The surface that this minibinder covers on ribosomal RNA large subunit methyltransferase H, from Acidobacteriaceae, is built from helices and the loops beside them. It combines exposed leucine, valine and methionine side chains with charged residues and accessible backbone groups. All structures and binding outcomes described here come from computation, and none has been measured.

The target sequence is: MAIQVTLLSVRPGAAHHPSLEAVAQDYLQRCGKTLPSTARVFRTEKMLMEFINDEKRAGAALFWIADLGGKSLDSIAFAERIREARDNGIRRLMLAIGPADGWSDEARKSADLRISLGAMTLPHELAWLVLSEQIYRASTILQGHPYHLGH

The starting binder, 78 residues long, is: SKALKKKIKSDKKKVKKILKKLQKARGKDPKKFQKLQRELVEVLAKSALSIEYRMDVIAAFTIIAVGAGPLDVDEFLS

Structure prediction before any mutation:
Amino acid sequence: MAIQVTLLSVRPGAAHHPSLEAVAQDYLQRCGKTLPSTARVFRTEKMLMEFINDEKRAGAALFWIADLGGKSLDSIAFAERIREARDNGIRRLMLAIGPADGWSDEARKSADLRISLGAMTLPHELAWLVLSEQIYRASTILQGHPYHLGH
Amino acid sequence: SKALKKKIKSDKKKVKKILKKLQKARGKDPKKFQKLQRELVEVLAKSALSIEYRMDVIAAFTIIAVGAGPLDVDEFLS
Repeated sequence: MAIQVTLLSVRPGAAHHPSLEAVAQDYLQRCGKTLPSTARVFRTEKMLMEFINDEKRAGAALFWIADLGGKSLDSIAFAERIREARDNGIRRLMLAIGPADGWSDEARKSADLRISLGAMTLPHELAWLVLSEQIYRASTILQGHPYHLGH
Repeated sequence: SKALKKKIKSDKKKVKKILKKLQKARGKDPKKFQKLQRELVEVLAKSALSIEYRMDVIAAFTIIAVGAGPLDVDEFLS
């Protein structure tokens, strides 16, 4: 059974670099049927949390956040966490980038996993691109595609 | 076109230089690392580079940012 990934963001304005958004979308599209992936952007954390709660009511879903205090996972460990979720019957994995001033305590408490993108803060545009690349990389690891070995 | 090919070569030079500076600054100069990240975003956004090349640049940046070991930028990027 496939697990669906939704890459989420809290961003009060529209994307100001459409050419970079196209790069992120290309990463997600390349995940294919192995790891069907889409993106959603919310203006506020409240709207994002309403979506998360609705998705969890609709079915088996996980909510993961990118957070500075989160767990550092290499790409193989990240892919294995996704495999484990799929094998446990999770239908949707929601991975979110928080607001510029950080996640609320409620969001952190609600998260099923907190992951780190590194020891330092990334600007939103790079965090979005990095996560989209990591989701694609995880899809290649799950299917045995050599991308991870050559990149 | 000749102008486009020249711009692509220039953009490749710019991103490679920024990536090398990012790798050198990582863990040593947080302010410079942050400034270089913003520069990378702007150069990529304004570049004539292909989507595939920009994806490779993002992969290189990710390796540098997470500290997954030394990266030879010139070997990694064509």

Two binder helices make most of the contacts. On the second helix, Phe33, Gln37 and Val41 lie along the target's stretch from Met120 to Leu126, while Glu42 and Ala45 meet the region around its His17. The third helix runs past the target's Asp26, Tyr27 and Arg30, then sets Ile58, Phe61 and Thr62 against a surface that includes the target's Leu129 and Val130. Each step makes one mutation in the current lead, meaning the best binder so far.

The first step puts phenylalanine in place of Val41, which rests against the target's Glu125 and Leu126. Predicted binding is weaker, and valine stays. The ring keeps both contacts and reaches the target's His17 and Leu20, but the binder's Glu42 loses its hydrogen bond to His17. The extra bulk probably disturbs an already close fit.

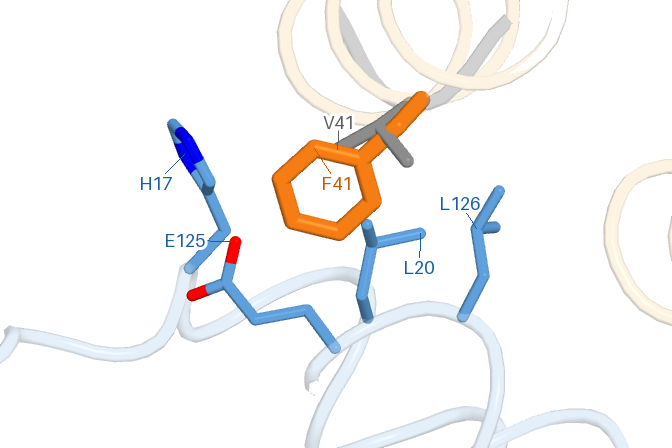
Phenylalanine (orange) in place of Val41 (gray), with the target's His17, Leu20, Glu125 and Leu126 in blue. Only one of the repeated predictions is pictured each time, with dashes for its possible hydrogen bonds; the text counts only contacts that most of the models share.

Next comes histidine in place of Val41, facing the same glutamate and leucine. This variant comes out far behind in the prediction and is dropped. It cannot be placed reliably on the target, so there are no new contacts to interpret. A site that disfavors one ring may tolerate a polar ring even less.

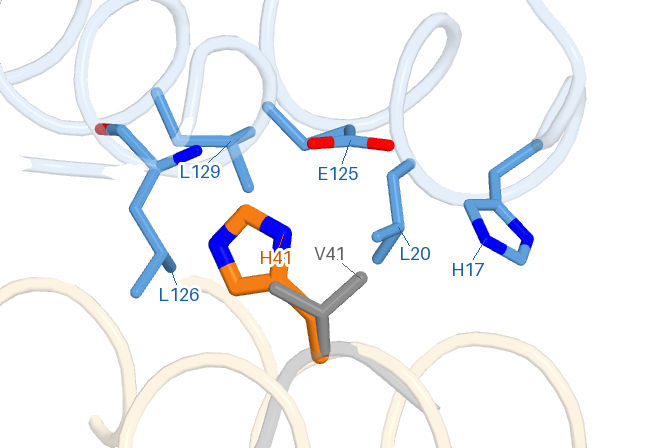
Histidine in place of Val41, laid onto the earlier design's pose, with the target's His17, Leu20, Glu125, Leu126 and Leu129.

On the third helix, Met55 lies against the target's Asp26, Tyr27 and Arg30, and its backbone forms a hydrogen bond to Tyr27. With arginine in place of Met55, predicted binding is stronger, and the variant becomes the current lead. Arginine keeps the contacts with Tyr27 and Arg30 and forms a salt bridge to Asp26, while the binder's Leu44 meets the target's Leu20. The new charge pair seems to outweigh the nearby positive charge of Arg30 and the loss of two binder interactions, Glu52's salt bridge to that arginine and Asp56's hydrogen bond to the target's His151.

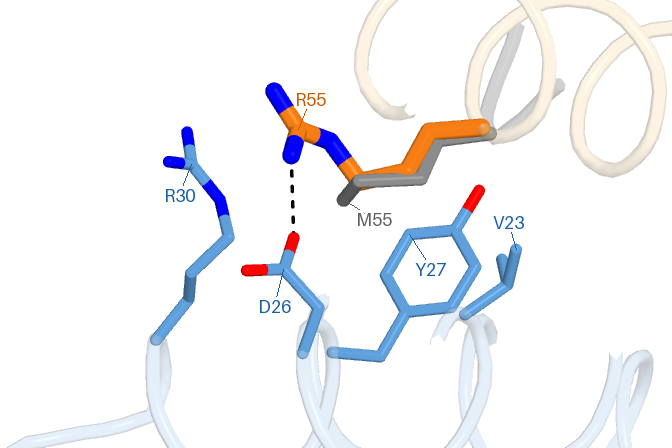
Arginine in place of Met55, with the target's Val23, Asp26, Tyr27 and Arg30.

The following step tries proline in place of Arg55, the partner of the target's Asp26. Predicted binding is much weaker, so arginine remains. Proline only grazes the target's Tyr27, and the losses extend to the hydrogen bond between the binder's Gln37 and the backbone of the target's Thr121. Lacking an amide hydrogen, proline probably distorts the helix as well as removing the salt bridge.

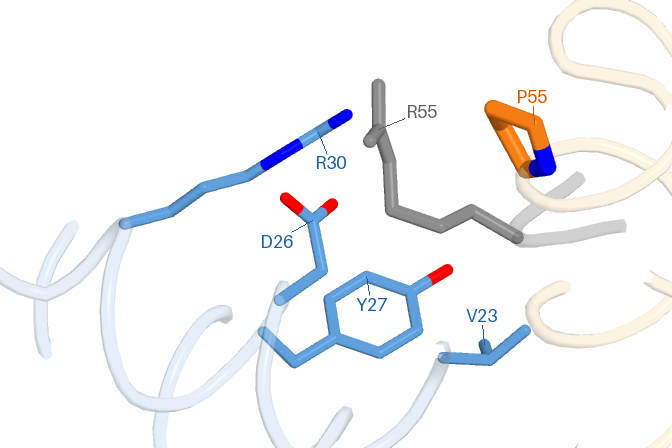
Proline in place of Arg55, beside the target's Asp26, Tyr27 and Arg30.

Lysine in place of Arg55 presents a different positive group to the same aspartate. The prediction is essentially unchanged, and the current lead stands. Lysine preserves the salt bridge and the backbone hydrogen bond to the target's Tyr27, and the binder's Glu52 pairs again with the target's Arg30, though close to the like charge of Asp26. Either basic side chain appears to serve.

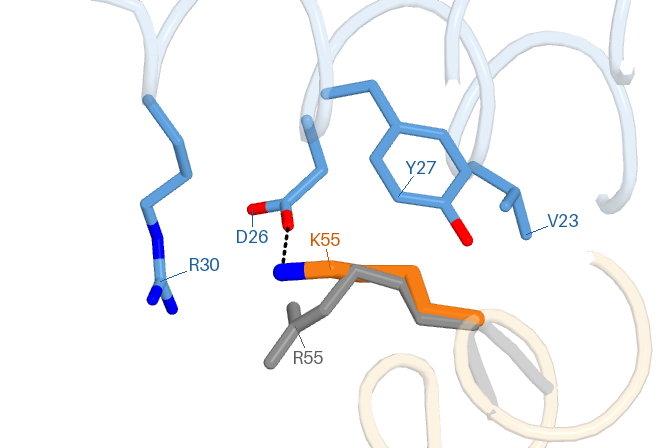
Lysine in place of Arg55, near the target's Asp26, Tyr27 and Arg30.

On the second helix, Leu44 touches the target's Leu20. Tryptophan in place of Leu44 falls far behind in the prediction and is discarded. The indole contacts the target's Val23 and Leu129 instead, while the binder's Ile51 leaves Val23, and its Gln37 and Arg54 lose their hydrogen bonds to the target's backbone. Fitting so broad a ring likely displaces its neighbors.

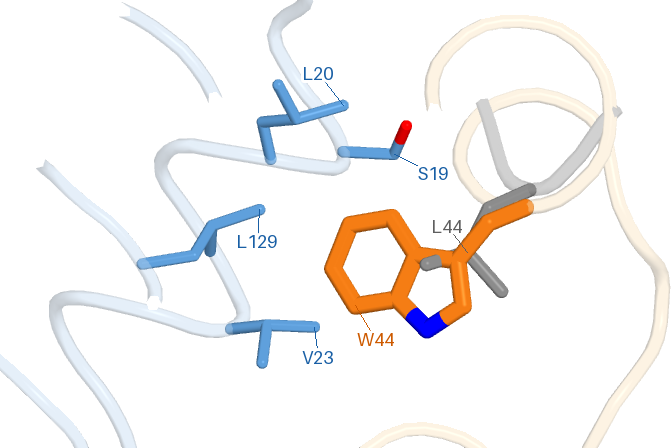
Tryptophan in place of Leu44, with the target's Ser19, Leu20, Val23 and Leu129.

The adjacent Ala45 sits against the target's His17 and Leu20, with a hydrogen bond from its backbone to the target's Ser19. Threonine in place of Ala45 leaves predicted binding about the same and is not kept. The packing survives without the hydrogen bond, which suggests that this bond is dispensable.

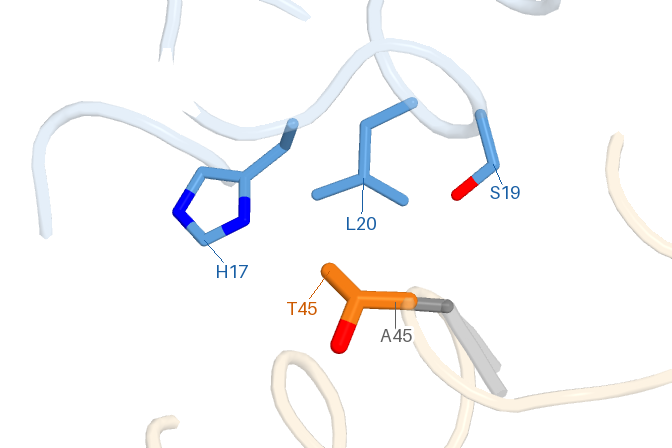
Threonine in place of Ala45, beside the target's His17, Ser19 and Leu20.

Lysine in place of Ala59 lengthens a third-helix residue that touches the target's Glu133. The variant comes out level in the prediction, so alanine stays. Lysine makes no salt bridge with the glutamate, instead lying against the target's Tyr147 and bonding to its backbone, while the binder's Ile63 meets the target's His151. The cost of ordering a flexible side chain may cancel these gains.

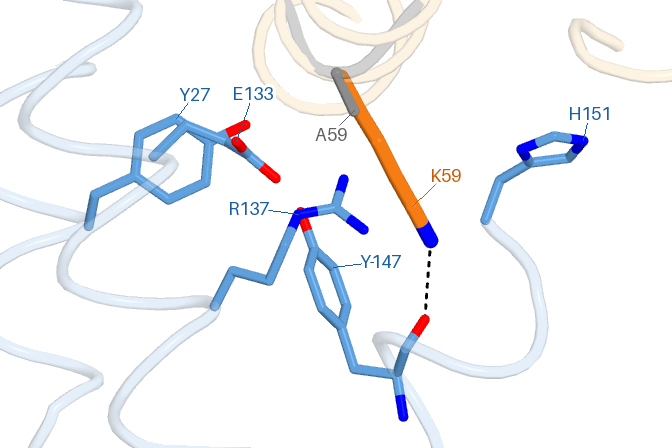
Lysine in place of Ala59, with the target's Glu133, Arg137, Tyr147 and His151.

Farther along that helix, Ala65 has no consistent contact with the target. Tyrosine in place of Ala65 comes out ahead in the prediction and joins Arg55 in the current lead. It settles against the target's loop at Leu117, Gly118, Met120 and Leu122, forming hydrogen bonds to the backbone of Gly118 and Met120. The binder's Arg26 also reaches Met120, although its Leu44 leaves the target's Leu20. The likely benefit is that tyrosine covers surface beyond alanine's reach.

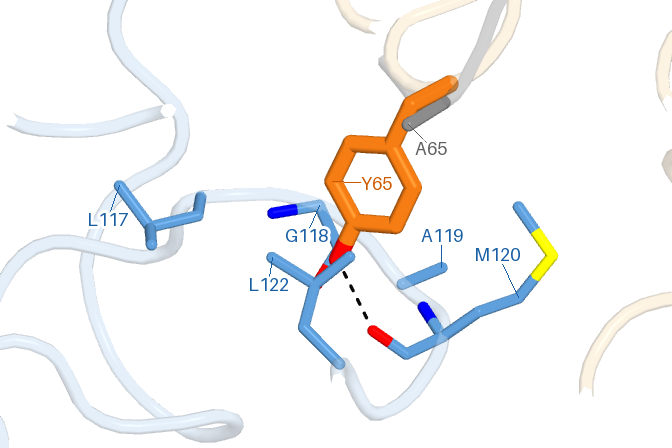
Tyrosine in place of Ala65, with the target's Leu117, Gly118, Ala119, Met120 and Leu122.

The binder's Arg54 touches the target's Val23 and donates a hydrogen bond to the backbone of its Ser19. Valine in place of Arg54 makes no clear difference to predicted binding and is set aside. It retains only the Val23 contact, and the binder's Ile58 and Phe76 lose touch with the target's Tyr27 and His151, respectively. Arginine's charged tip apparently adds little here.

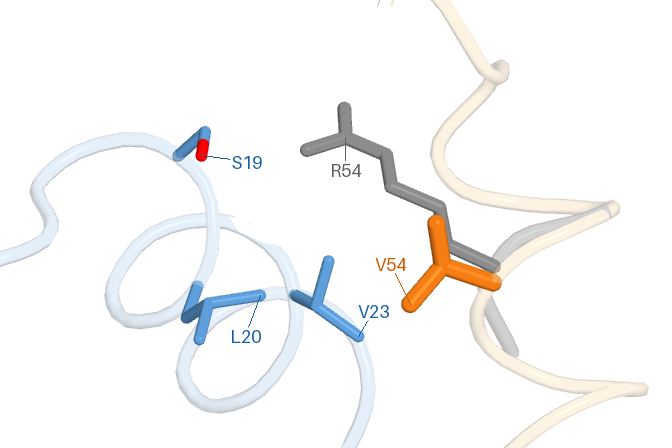
Valine in place of Arg54, near the target's Ser19, Leu20 and Val23.

Asparagine in place of Arg54 offers that serine and valine a short polar side chain. Predicted binding holds steady, and arginine is retained. Asparagine also touches the target's Val23, while contact with the target's Leu20 passes from the binder's Ala45 to its Leu44. Modest packing, which quite different residues can supply, seems sufficient at position 54.

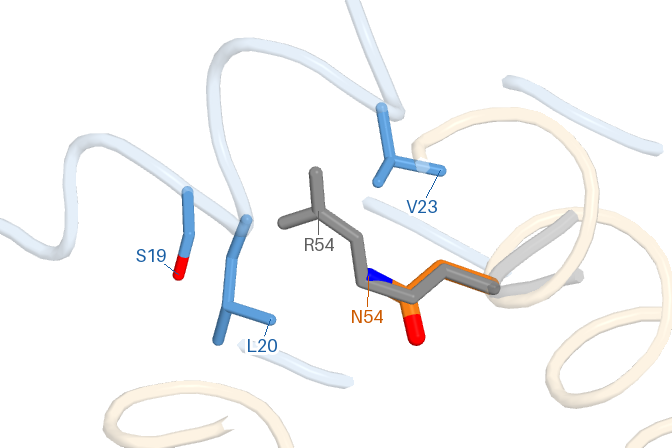
Asparagine in place of Arg54, with the target's Ser19, Leu20 and Val23.

The next mutation is leucine in place of Tyr65, whose ring and hydroxyl engage the target's loop from Leu117 to Leu122. The two designs are about even in the prediction, and tyrosine stays. Leucine contacts only the target's Leu122 and makes no hydrogen bond to the loop. Packing against Leu122 may therefore supply much of what this position contributes.

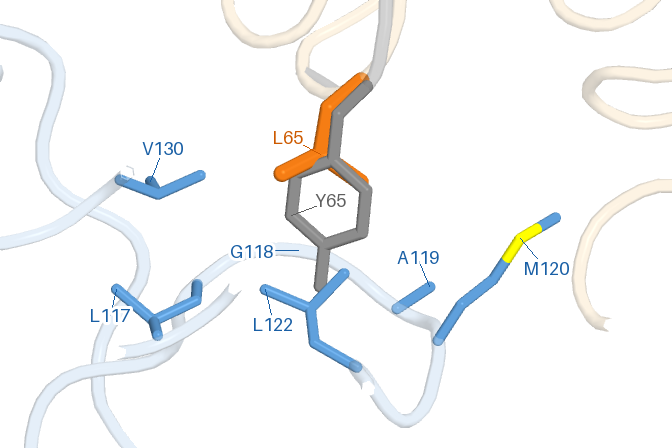
Leucine in place of Tyr65, with the target's Leu117, Met120, Leu122 and Val130.

On the second helix, Gln34 just brushes the target's Thr121. With alanine in place of Gln34, predicted binding is much as before, and the mutation is not adopted. Alanine makes no lasting contact, so the glutamine's light touch probably counts for little.

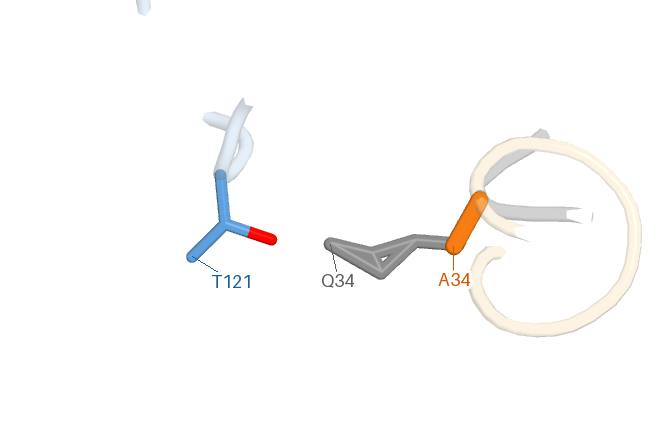
Alanine in place of Gln34, beside the target's Thr121.

Serine in place of Tyr65 keeps a hydroxyl but removes the ring that lies on the target's loop. Predicted binding is far weaker, and the current lead keeps tyrosine. Serine scarcely reaches the target's Leu117 and Leu122. The binder's Arg26 also parts from the target's Met120, and Gln37 loses its bond to the target's Thr121. Taken with the leucine variant, this suggests that a side chain must be long enough to pack against the loop.

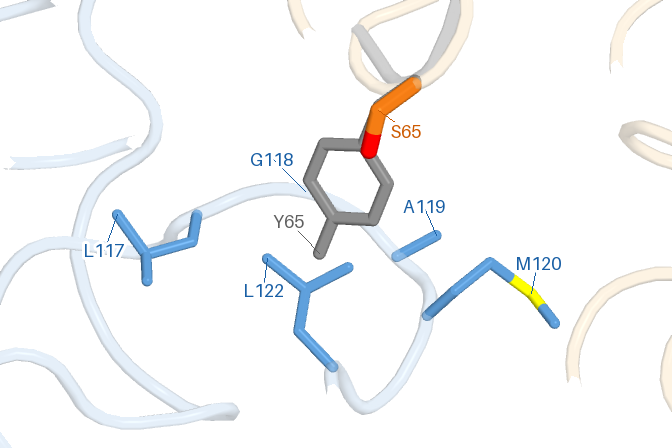
Serine in place of Tyr65, near the target's Leu117, Gly118, Met120 and Leu122.

The neighboring Val66 makes only glancing contact with the target's Leu117. Methionine in place of Val66 gives stronger predicted binding and is carried forward with Arg55 and Tyr65. It fits against the target's Asp74, Leu117 and Gln134, and the binder's Glu42, Leu44 and Ala59 regain their contacts with the target's His17, Leu20 and Glu133, respectively. The longer, unbranched side chain probably fills space that valine leaves open, and methionine also tends to suit a helix better.

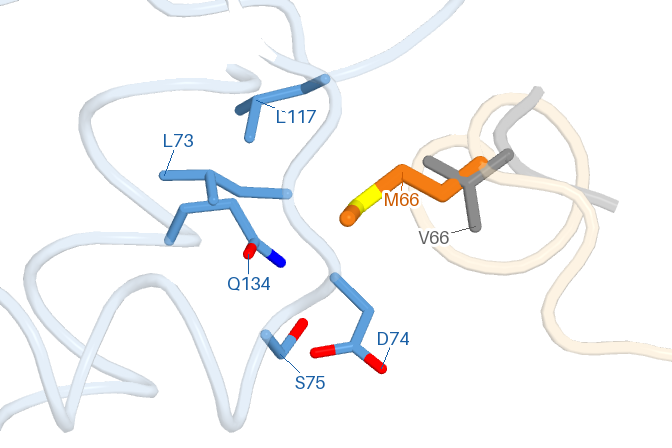
Methionine in place of Val66, with the target's Leu73, Asp74, Ser75, Leu117 and Gln134.

Serine in place of Arg55 removes the charge that pairs with the target's Asp26. The variant comes out neither ahead nor behind in the prediction, so arginine stays. Serine forms hydrogen bonds to the target's Asp26 and Arg30 and keeps the backbone bond to Tyr27, although the binder's Glu42 and Ile51 lose contacts. Arginine, lysine and serine all make a polar interaction with Asp26 that methionine and proline lack, and this may matter more than charge itself.

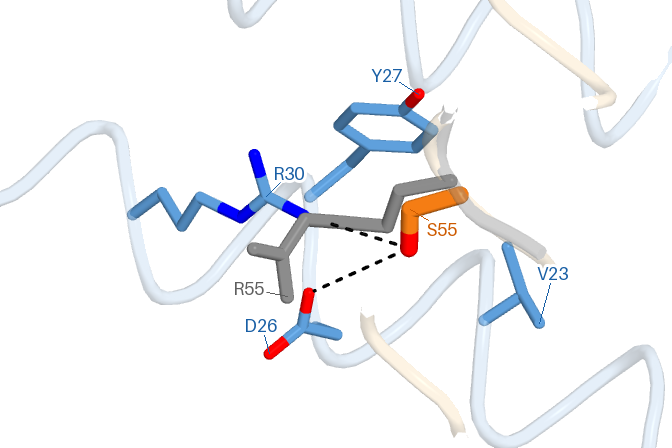
Serine in place of Arg55, beside the target's Asp26, Tyr27 and Arg30.

Glutamine in place of Tyr65 exchanges the ring on the target's loop for a flexible amide. Predicted binding is comparable, and the current lead is unchanged. Glutamine bonds to the backbone of the target's Leu117 and Met120 and rests on Leu122, while the binder's Met66 loses the target's Asp74 and Gln134. Reaching Leu122 again looks like the feature that the favored residues share.

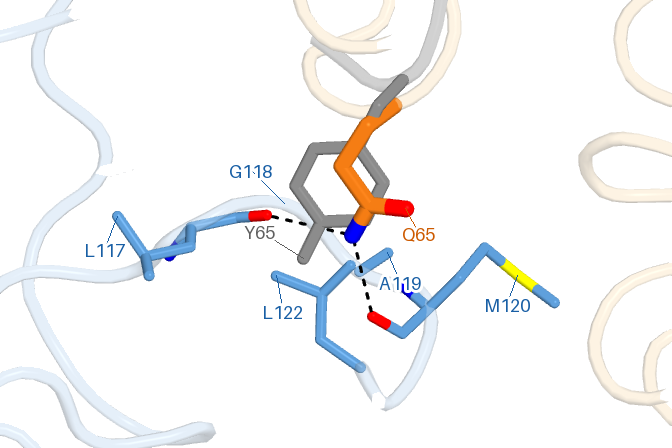
Glutamine in place of Tyr65, with the target's Leu117, Gly118, Met120 and Leu122.

Another step puts tyrosine in place of Leu44, which in the current lead touches the target's Leu20. The prediction shows no real change, and leucine is kept. Tyrosine spans the target's Leu20 and Leu129, but the binder's Ala45 loses its packing and Glu42 its hydrogen bond, so gains and losses may balance. A single ring seems easier to accommodate than tryptophan's fused pair, although the two are tested in different leads.

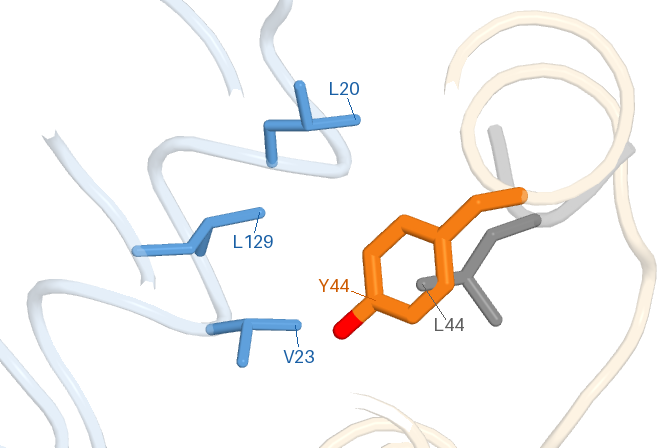
Tyrosine in place of Leu44, near the target's Leu20, Val23 and Leu129.

Pro30, early in the binder's second helix, has no stable contact with the target. Methionine in place of Pro30 roughly ties with the current lead in the prediction and is not taken up. It only skims the target's Met120, probably too lightly to matter.

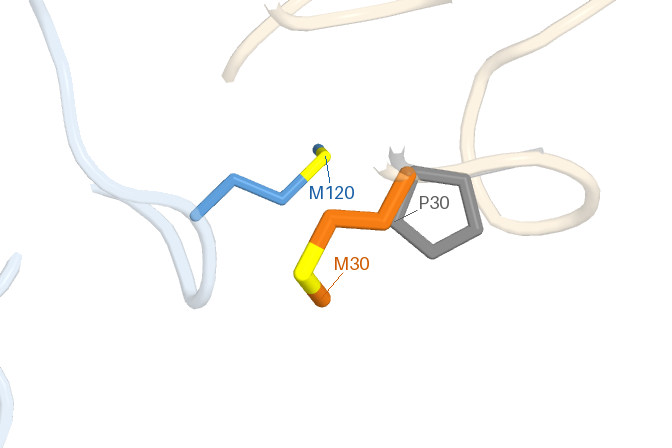
Methionine in place of Pro30, beside the target's Met120.

The best design overall carries arginine in place of Met55, tyrosine in place of Ala65 and methionine in place of Val66. Its predicted binding is much stronger than that of the starting binder, and its interface is modelled with confidence.

Its sequence is: SKALKKKIKSDKKKVKKILKKLQKARGKDPKKFQKLQRELVEVLAKSALSIEYRRDVIAAFTIIYMGAGPLDVDEFLS

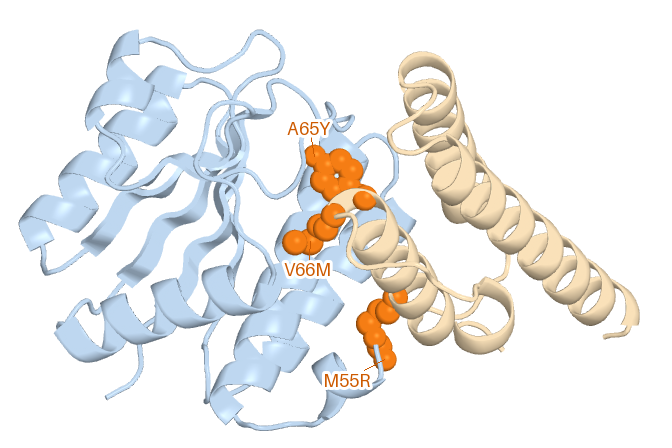
The whole final complex, with the target in pale blue, the binder in pale orange and the side chains that differ from the start as orange spheres.

Against this target, the predictions favor a binder whose third helix pairs a polar contact at position 55 with good packing at positions 65 and 66. Position 55 does best with a partner for the target's Asp26, whether arginine, lysine or serine. Position 65 calls for enough length to lie against the target's Leu122, as tyrosine, leucine and glutamine do, and position 66 benefits from methionine's reach toward the target's Asp74, Leu117 and Gln134. The binder's Phe33, Gln37, Ile58, Phe61 and Thr62 line the interface in both the starting and final designs, though no mutation tests them. Positions 30, 34, 45, 54 and 59 accept the replacements tried without benefit.

On the second helix, the predictions favor a compact valine at position 41 and leucine or tyrosine at 44. They argue against phenylalanine or histidine at 41, tryptophan at 44, proline at 55 and a very short side chain at 65. The tryptophan, the proline and serine at 65 all cost Gln37 its hydrogen bond to the target's Thr121, so a mutation is best judged by what it preserves across the interface as well as by what it adds.